Student: The site on this DUF218 domain-containing protein from Bacillales combines a strand's backbone, nonpolar side chains and positively charged lysines and arginines. How can a minibinder satisfy such different chemistry at once?

The target is: MPHPFDSITQFIFAESDTLPADVILVPGGSHPQLMEKAASLYHEKMARYILPSGGTNPRVEKTEWAFLQQIGIANGIPDFAILKEEHAQNTYENARYSLKVLQQKEILFRKVILVCKAWHARRALLTYQAIFP

The starting binder is: DNDYDPDRIRLEIDPENMIIIARWGEYELTIHMIDGPMTFEDLLELIEELEERSGRPVEVEMRMDGTILVVIIDFL

The predicted pose of the binder on its target:
Amino acid sequence: MPHPFDSITQFIFAESDTLPADVILVPGGSHPQLMEKAASLYHEKMARYILPSGGTNPRVEKTEWAFLQQIGIANGIPDFAILKEEHAQNTYENARYSLKVLQQKEILFRKVILVCKAWHARRALLTYQAIFP
Amino acid sequence: DNDYDPDRIRLEIDPENMIIIARWGEYELTIHMIDGPMTFEDLLELIEELEERSGRPVEVEMRMDGTILVVIIDFL
Repeated sequence: MPHPFDSITQFIFAESDTLPADVILVPGGSHPQLMEKAASLYHEKMARYILPSGGTNPRVEKTEWAFLQQIGIANGIPDFAILKEEHAQNTYENARYSLKVLQQKEILFRKVILVCKAWHARRALLTYQAIFP
Repeated sequence: DNDYDPDRIRLEIDPENMIIIARWGEYELTIHMIDGPMTFEDLLELIEELEERSGRPVEVEMRMDGTILVVIIDFL
């Protein structure tokens, strides 16, 4: 039986288009294939937003977010669909700051897709599961 | 133990599509790995760490259709 808070969340969610996921997250990274996969999922209509996350890193000229955002644009994702988080310096901050962005923009996060490399999957799952409610 | 546990974690794994689906409470996290599936050893370590962090057994289920691997661990 759903909690009363869960019912309120479902009501708010029902006022928008329903897709398989609320958002696609990319927890940092400087590999174009991360955003290429996220863009593919977006074009398959798996979610209406992509939130790449990541701040300054010696391997990129600006931020990991800016690097990933460029790839998303190049792959046909409109500007309004790419959310911004460019301060995170580790997986914990990727998760925590991304949650804040979603909360501030009132974007649901009950069903979340996360795109990463295999070596990152265990840490990302453990971290995001612990931080996302 | 008869207590309801809203933080119970359920893990579904699709090795052919390199996808892991973790569910707890009303939430679902689907992980798409771009460069290969986790090894079986990494999967076991993930399960162990989830159990250690939550203090509770993880439910893992294997489906007979072969498209999603989820192993159910019987809880207390």

Tutor: The structures and binding effects here are all predictions, not measurements. The binder's third strand and the following loop pair with the target's backbone from Arg110 to Cys116, while its first helix lies against target Arg122, Leu125 and Leu126. This design is the baseline until a mutant improves on it.

Student: What does M33L do?

Tutor: Predicted binding stays about the same. On the pairing strand, binder Met33 touches target Ala118 and Ala121, whereas the shorter leucine reaches only Ala118. The extra reach seems dispensable, but with no gain, methionine stays.

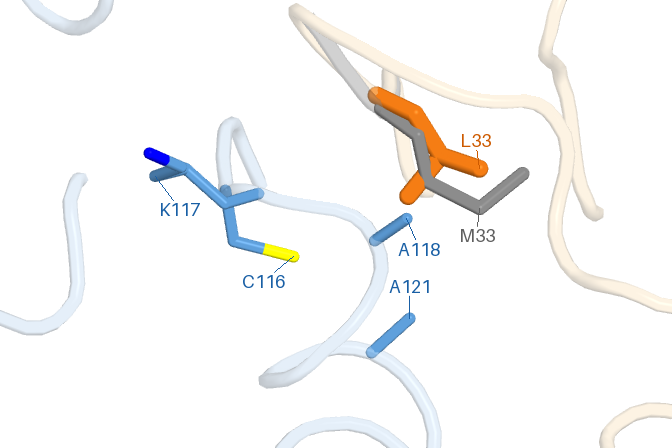
M33L, with the old side chain in gray, the new one in orange, and target residues including Ala118 and Ala121 in blue. In every panel, a dashed line is a polar contact in that particular model; the description keeps to bonds found in a majority of the models.

Student: And L46Q?

Tutor: That is a predicted loss. Leu46, in the binder's helix, rests against target Arg122, Leu125 and Leu126. Glutamine keeps only Arg122, and binder Met38 also loses its packing. A polar amide probably makes a poor partner for those leucines.

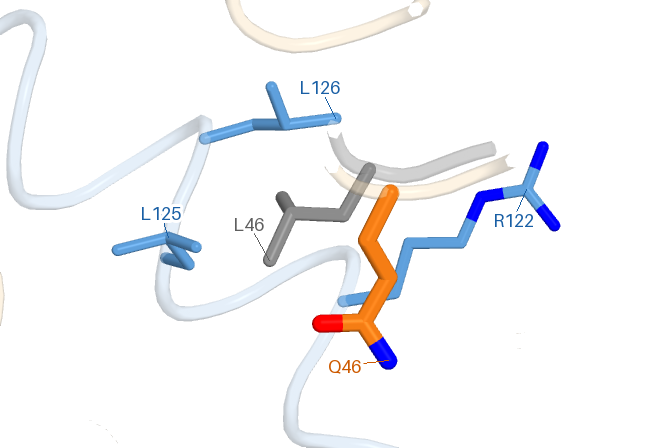
L46Q beside target Arg122, Leu125 and Leu126.

Student: How does D1S fare?

Tutor: It is predicted to bind better and becomes the baseline. The edit removes a negative charge at the binder's N-terminus, but neither residue has a steady contact with the target, so the contacts leave the gain unexplained.

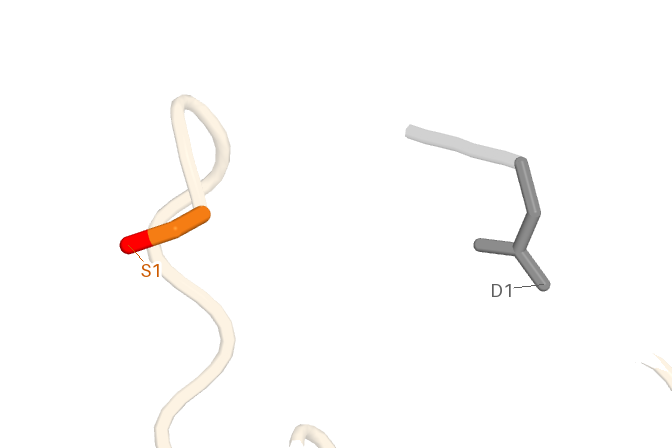
D1S, with the old binder overlaid on the new pose and no target residue near enough to draw.

Student: What about Y27F+I34V+E45L?

Tutor: Together they give a predicted gain, and all three carry forward. On the binder's strand, Phe27 lacks tyrosine's hydroxyl and keeps target Arg110 and Pro133, though not Phe109. In the loop, Val34 retains isoleucine's contacts. In the helix, Leu45 trades a salt bridge to target Arg122 for packing against it. Binder Arg53 also gains a hydrogen bond to target Gln129. This mutant alone cannot tell us which edit helps.

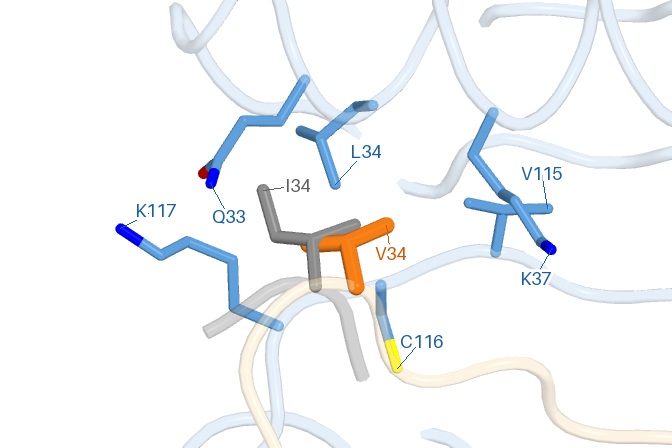
I34V among target Gln33, Leu34, Lys37, Cys116 and Lys117.

Student: What happens with V34I on its own?

Tutor: The reversal is predicted to bind worse, so valine earns its place in this background. Both residues nestle against target Gln33, Leu34, Lys37 and Lys117 and bond to the backbone of Cys116. With isoleucine, however, binder Arg53 loses its hydrogen bond to target Gln129. Perhaps the extra carbon alters how the binder sits.

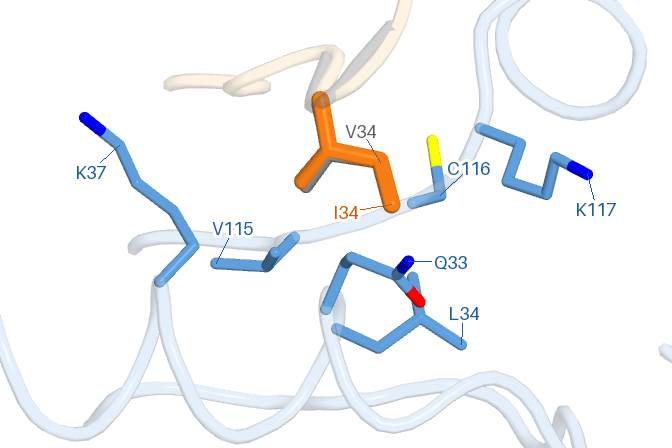
V34I with target Gln33, Leu34, Lys37, Cys116 and Lys117.

Student: And R23L?

Tutor: A predicted gain makes this the new baseline. Neither arginine nor leucine steadily touches the target from this spot on the binder's second strand. Elsewhere, binder Ile9 picks up target Gln129, while binder Arg53 stops packing against target Leu126. These shifts offer no clear explanation.

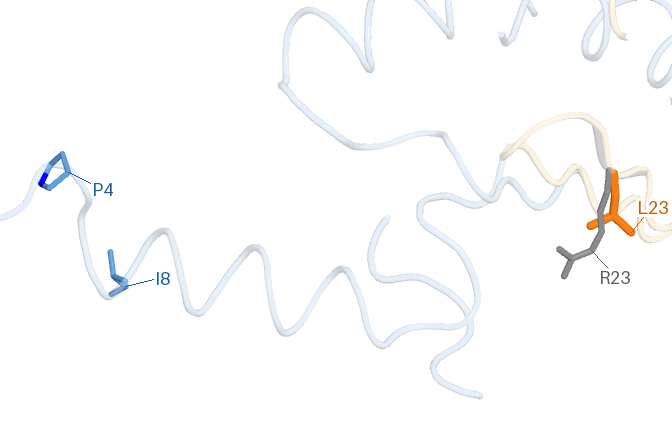
R23L with target Pro4 and Ile8.

Student: What does H32I change?

Tutor: Very little in predicted binding, so histidine stays. Binder His32 lies against target Lys37 and Leu41 while its backbone pairs with Leu114 and Cys116. Isoleucine preserves all that and adds target Ile113, but binder Ile31 and Met38 each lose some packing. The imidazole ring itself appears unnecessary.

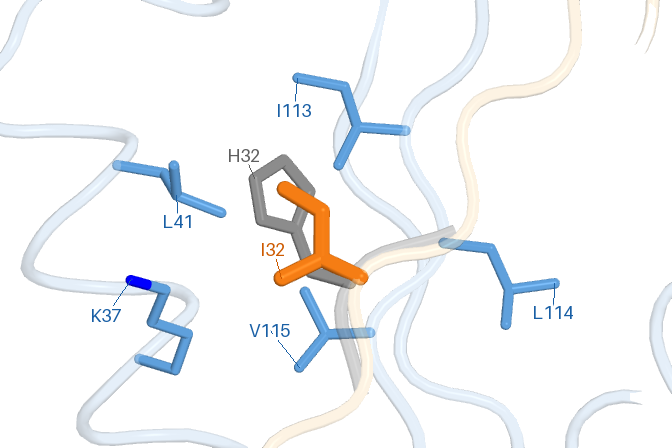
H32I near target Lys37, Leu41 and Ile113.

Student: How about N2D?

Tutor: Predicted binding is level with the baseline, which stands. Binder Asn2 has no lasting target contact, and aspartate only grazes target Ala130, probably too lightly to matter.

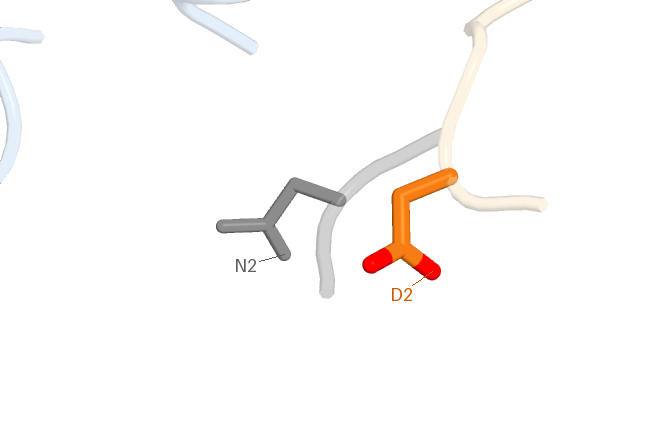
N2D, with the old binder superimposed on the new pose and no target residue within drawing range.

Student: And H32G?

Tutor: That mutant is predicted to bind far worse. Glycine keeps the backbone bonds to target Leu114 and Cys116, but the packing against Lys37 and Leu41 disappears and the binder shifts. Since isoleucine is tolerated, the position seems to need a side chain that covers this surface. Glycine's flexibility may also loosen the strand.

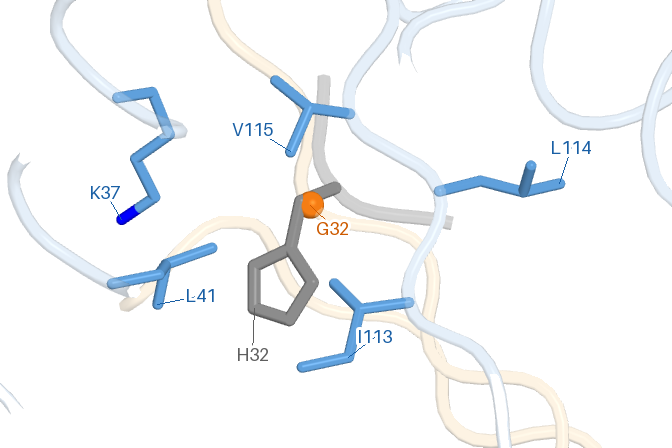
H32G near target Lys37, Leu41 and Leu114.

Student: What comes of D3P+E26G+D42E?

Tutor: There is no appreciable predicted change, and none is kept. Binder position 3 still lacks a steady contact. Gly26 preserves the loop's backbone hydrogen bond to target Arg110, which needs no side chain. In the binder's helix, Glu42 packs and forms a salt bridge with target Arg122, just as aspartate does.

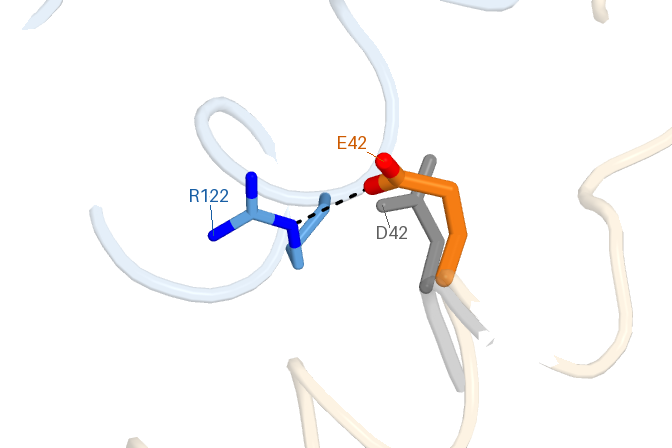
D42E beside target Arg122.

Student: What about F27D?

Tutor: It brings a large predicted loss. Binder Phe27 lies against target Arg110 and Pro133, but with aspartate the binder cannot be placed reliably, so there are no new contacts to interpret. A small carboxylate presumably cannot replace a ring's broad surface, even with an arginine nearby.

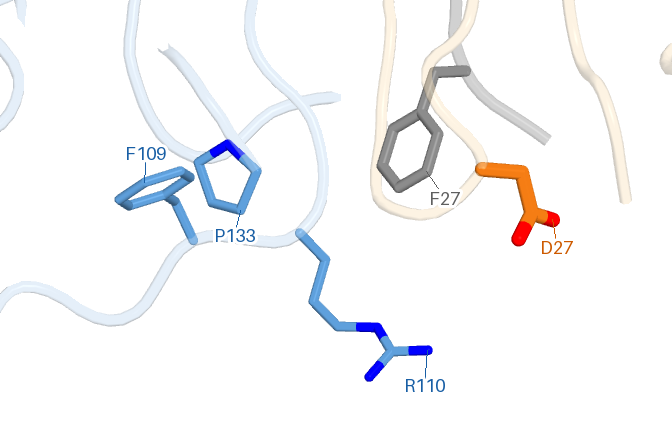
F27D with target Phe109, Arg110 and Pro133.

Student: And F27K+V34F+R53V?

Tutor: This combination is predicted to bind much worse. Binder Lys27 touches target Pro133 and bonds to its backbone, but loses Arg110. The bulky Phe34 gives up target Lys37 and packs against His31 and Cys116. Binder Val53 loses arginine's hydrogen bonds to target Leu126 and Gln129, along with its contact with Ala130. Any of the three could contribute.

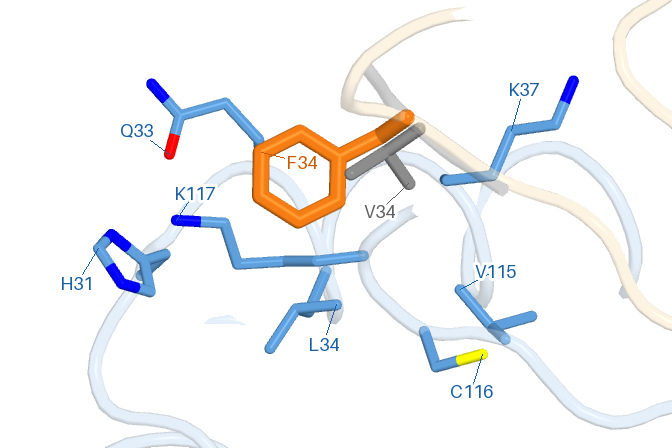
V34F among target His31, Gln33, Leu34, Lys37, Cys116 and Lys117.

Student: How does L29F compare?

Tutor: The prediction is about even, so leucine remains. From the pairing strand, binder Leu29 meets target Val112 and Leu114. Phenylalanine leaves Leu114 and reaches target Leu125, Tyr128 and Gln129. Binder Trp24 and Phe27 gain packing while Ile9, His32 and Leu46 lose some, so the ring seems to redistribute contact without improving the fit.

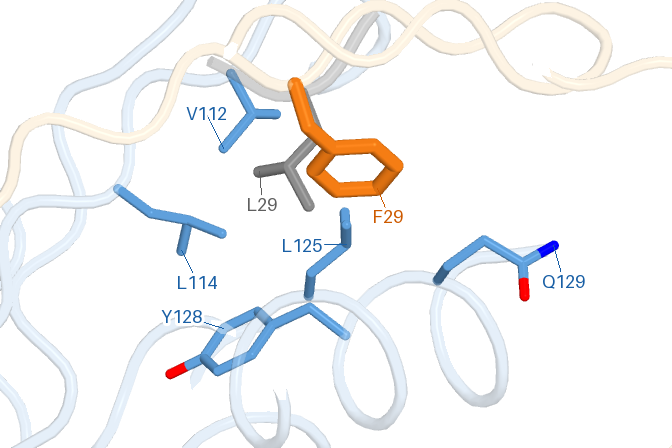
L29F with target Val112, Leu114, Leu125, Tyr128 and Gln129.

Student: What does E28Q do?

Tutor: It leaves predicted binding essentially unchanged and is not adopted. Both residues pair through their backbone with target Arg110 and Val112 and lean on Lys111. The negative charge appears to add little, despite that lysine.

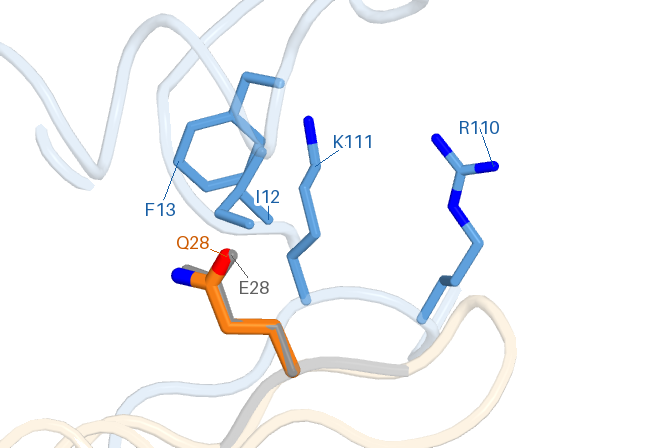
E28Q near target Arg110 and Lys111, with the old binder overlaid on the new pose.

Student: And P6I?

Tutor: Neither a gain nor a loss is predicted, and the baseline holds. From this binder loop, proline and isoleucine alike just brush target Gln129. Binder Phe27 picks up target Phe109, without evident benefit.

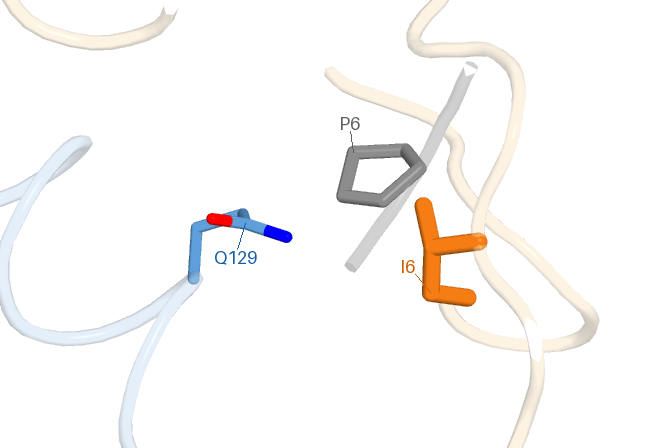
P6I beside target Gln129.

Student: What about E26V?

Tutor: The mutant is predicted to bind worse. Binder Glu26 makes a backbone hydrogen bond to target Arg110, whereas valine scarcely meets that residue. Since glycine keeps the bond, valine's branching near the backbone may disfavor the loop shape it requires.

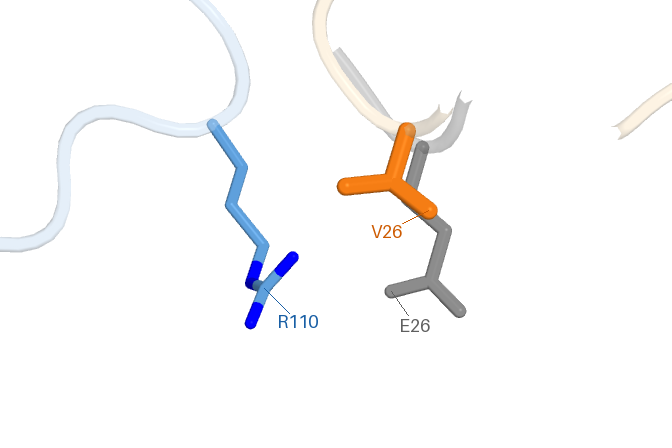
E26V beside target Arg110.

Student: How does I20Y+E26D+D42Y fare?

Tutor: The predicted loss is large. On the binder's second strand, Tyr20 meets target Leu125 more fully than isoleucine does, and in the loop Asp26 keeps the backbone bond to target Arg110. Binder Tyr42, however, loses the salt bridge to target Arg122 and only skims it, Ala118 and Trp119. Binder Met38 also leaves target Ala121 and Arg122. Disruption around that arginine is a plausible cause, though no edit is isolated.

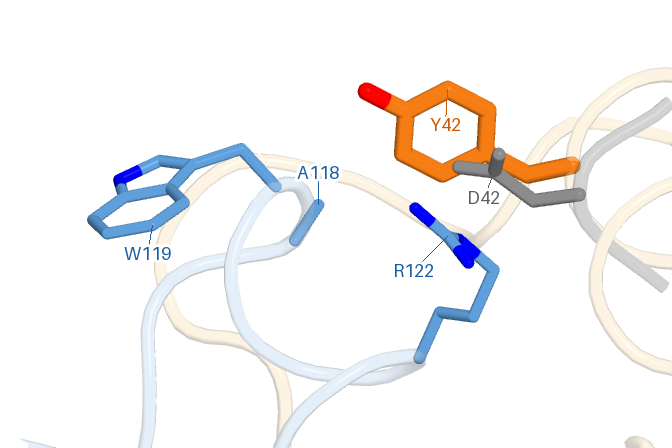
D42Y near target Ala118, Trp119 and Arg122.

Student: Which design comes out best overall?

Tutor: The one carrying D1S+R23L+Y27F+I34V+E45L, which is predicted to bind far better than the start, with a confidently modelled interface.

Its sequence is: SNDYDPDRIRLEIDPENMIIIALWGEFELTIHMVDGPMTFEDLLLLIEELEERSGRPVEVEMRMDGTILVVIIDFL

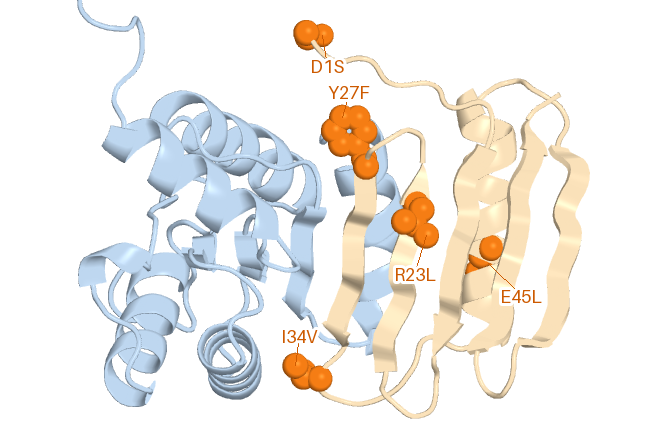
The whole final complex, with the target in pale blue, the binder in pale orange and side chains that differ from the start as orange spheres.

Student: So what does this target want from a binder?

Tutor: The predictions favor backbone pairing through binder positions 28, 30, 32 and 34, supported by side chains that cover the surface alongside: an aromatic ring at 27, leucine or phenylalanine at 29, histidine or isoleucine at 32, and a compact valine at 34.

On the binder's helix, they favor nonpolar Leu46 against the target's leucines. In the best design, binder Asp42 and Glu49 form salt bridges with target Arg122, and binder Arg53 bonds to target Leu126 and Gln129, though no single edit tests those residues. Binder Ser1 and Leu23 are favored too, for reasons the contacts do not reveal.

The predictions argue against aspartate at 27, glycine at 32, glutamine at 46, valine at 26 and extra bulk at 34. More tentatively, they favor keeping an acid at 42 and arginine at 53.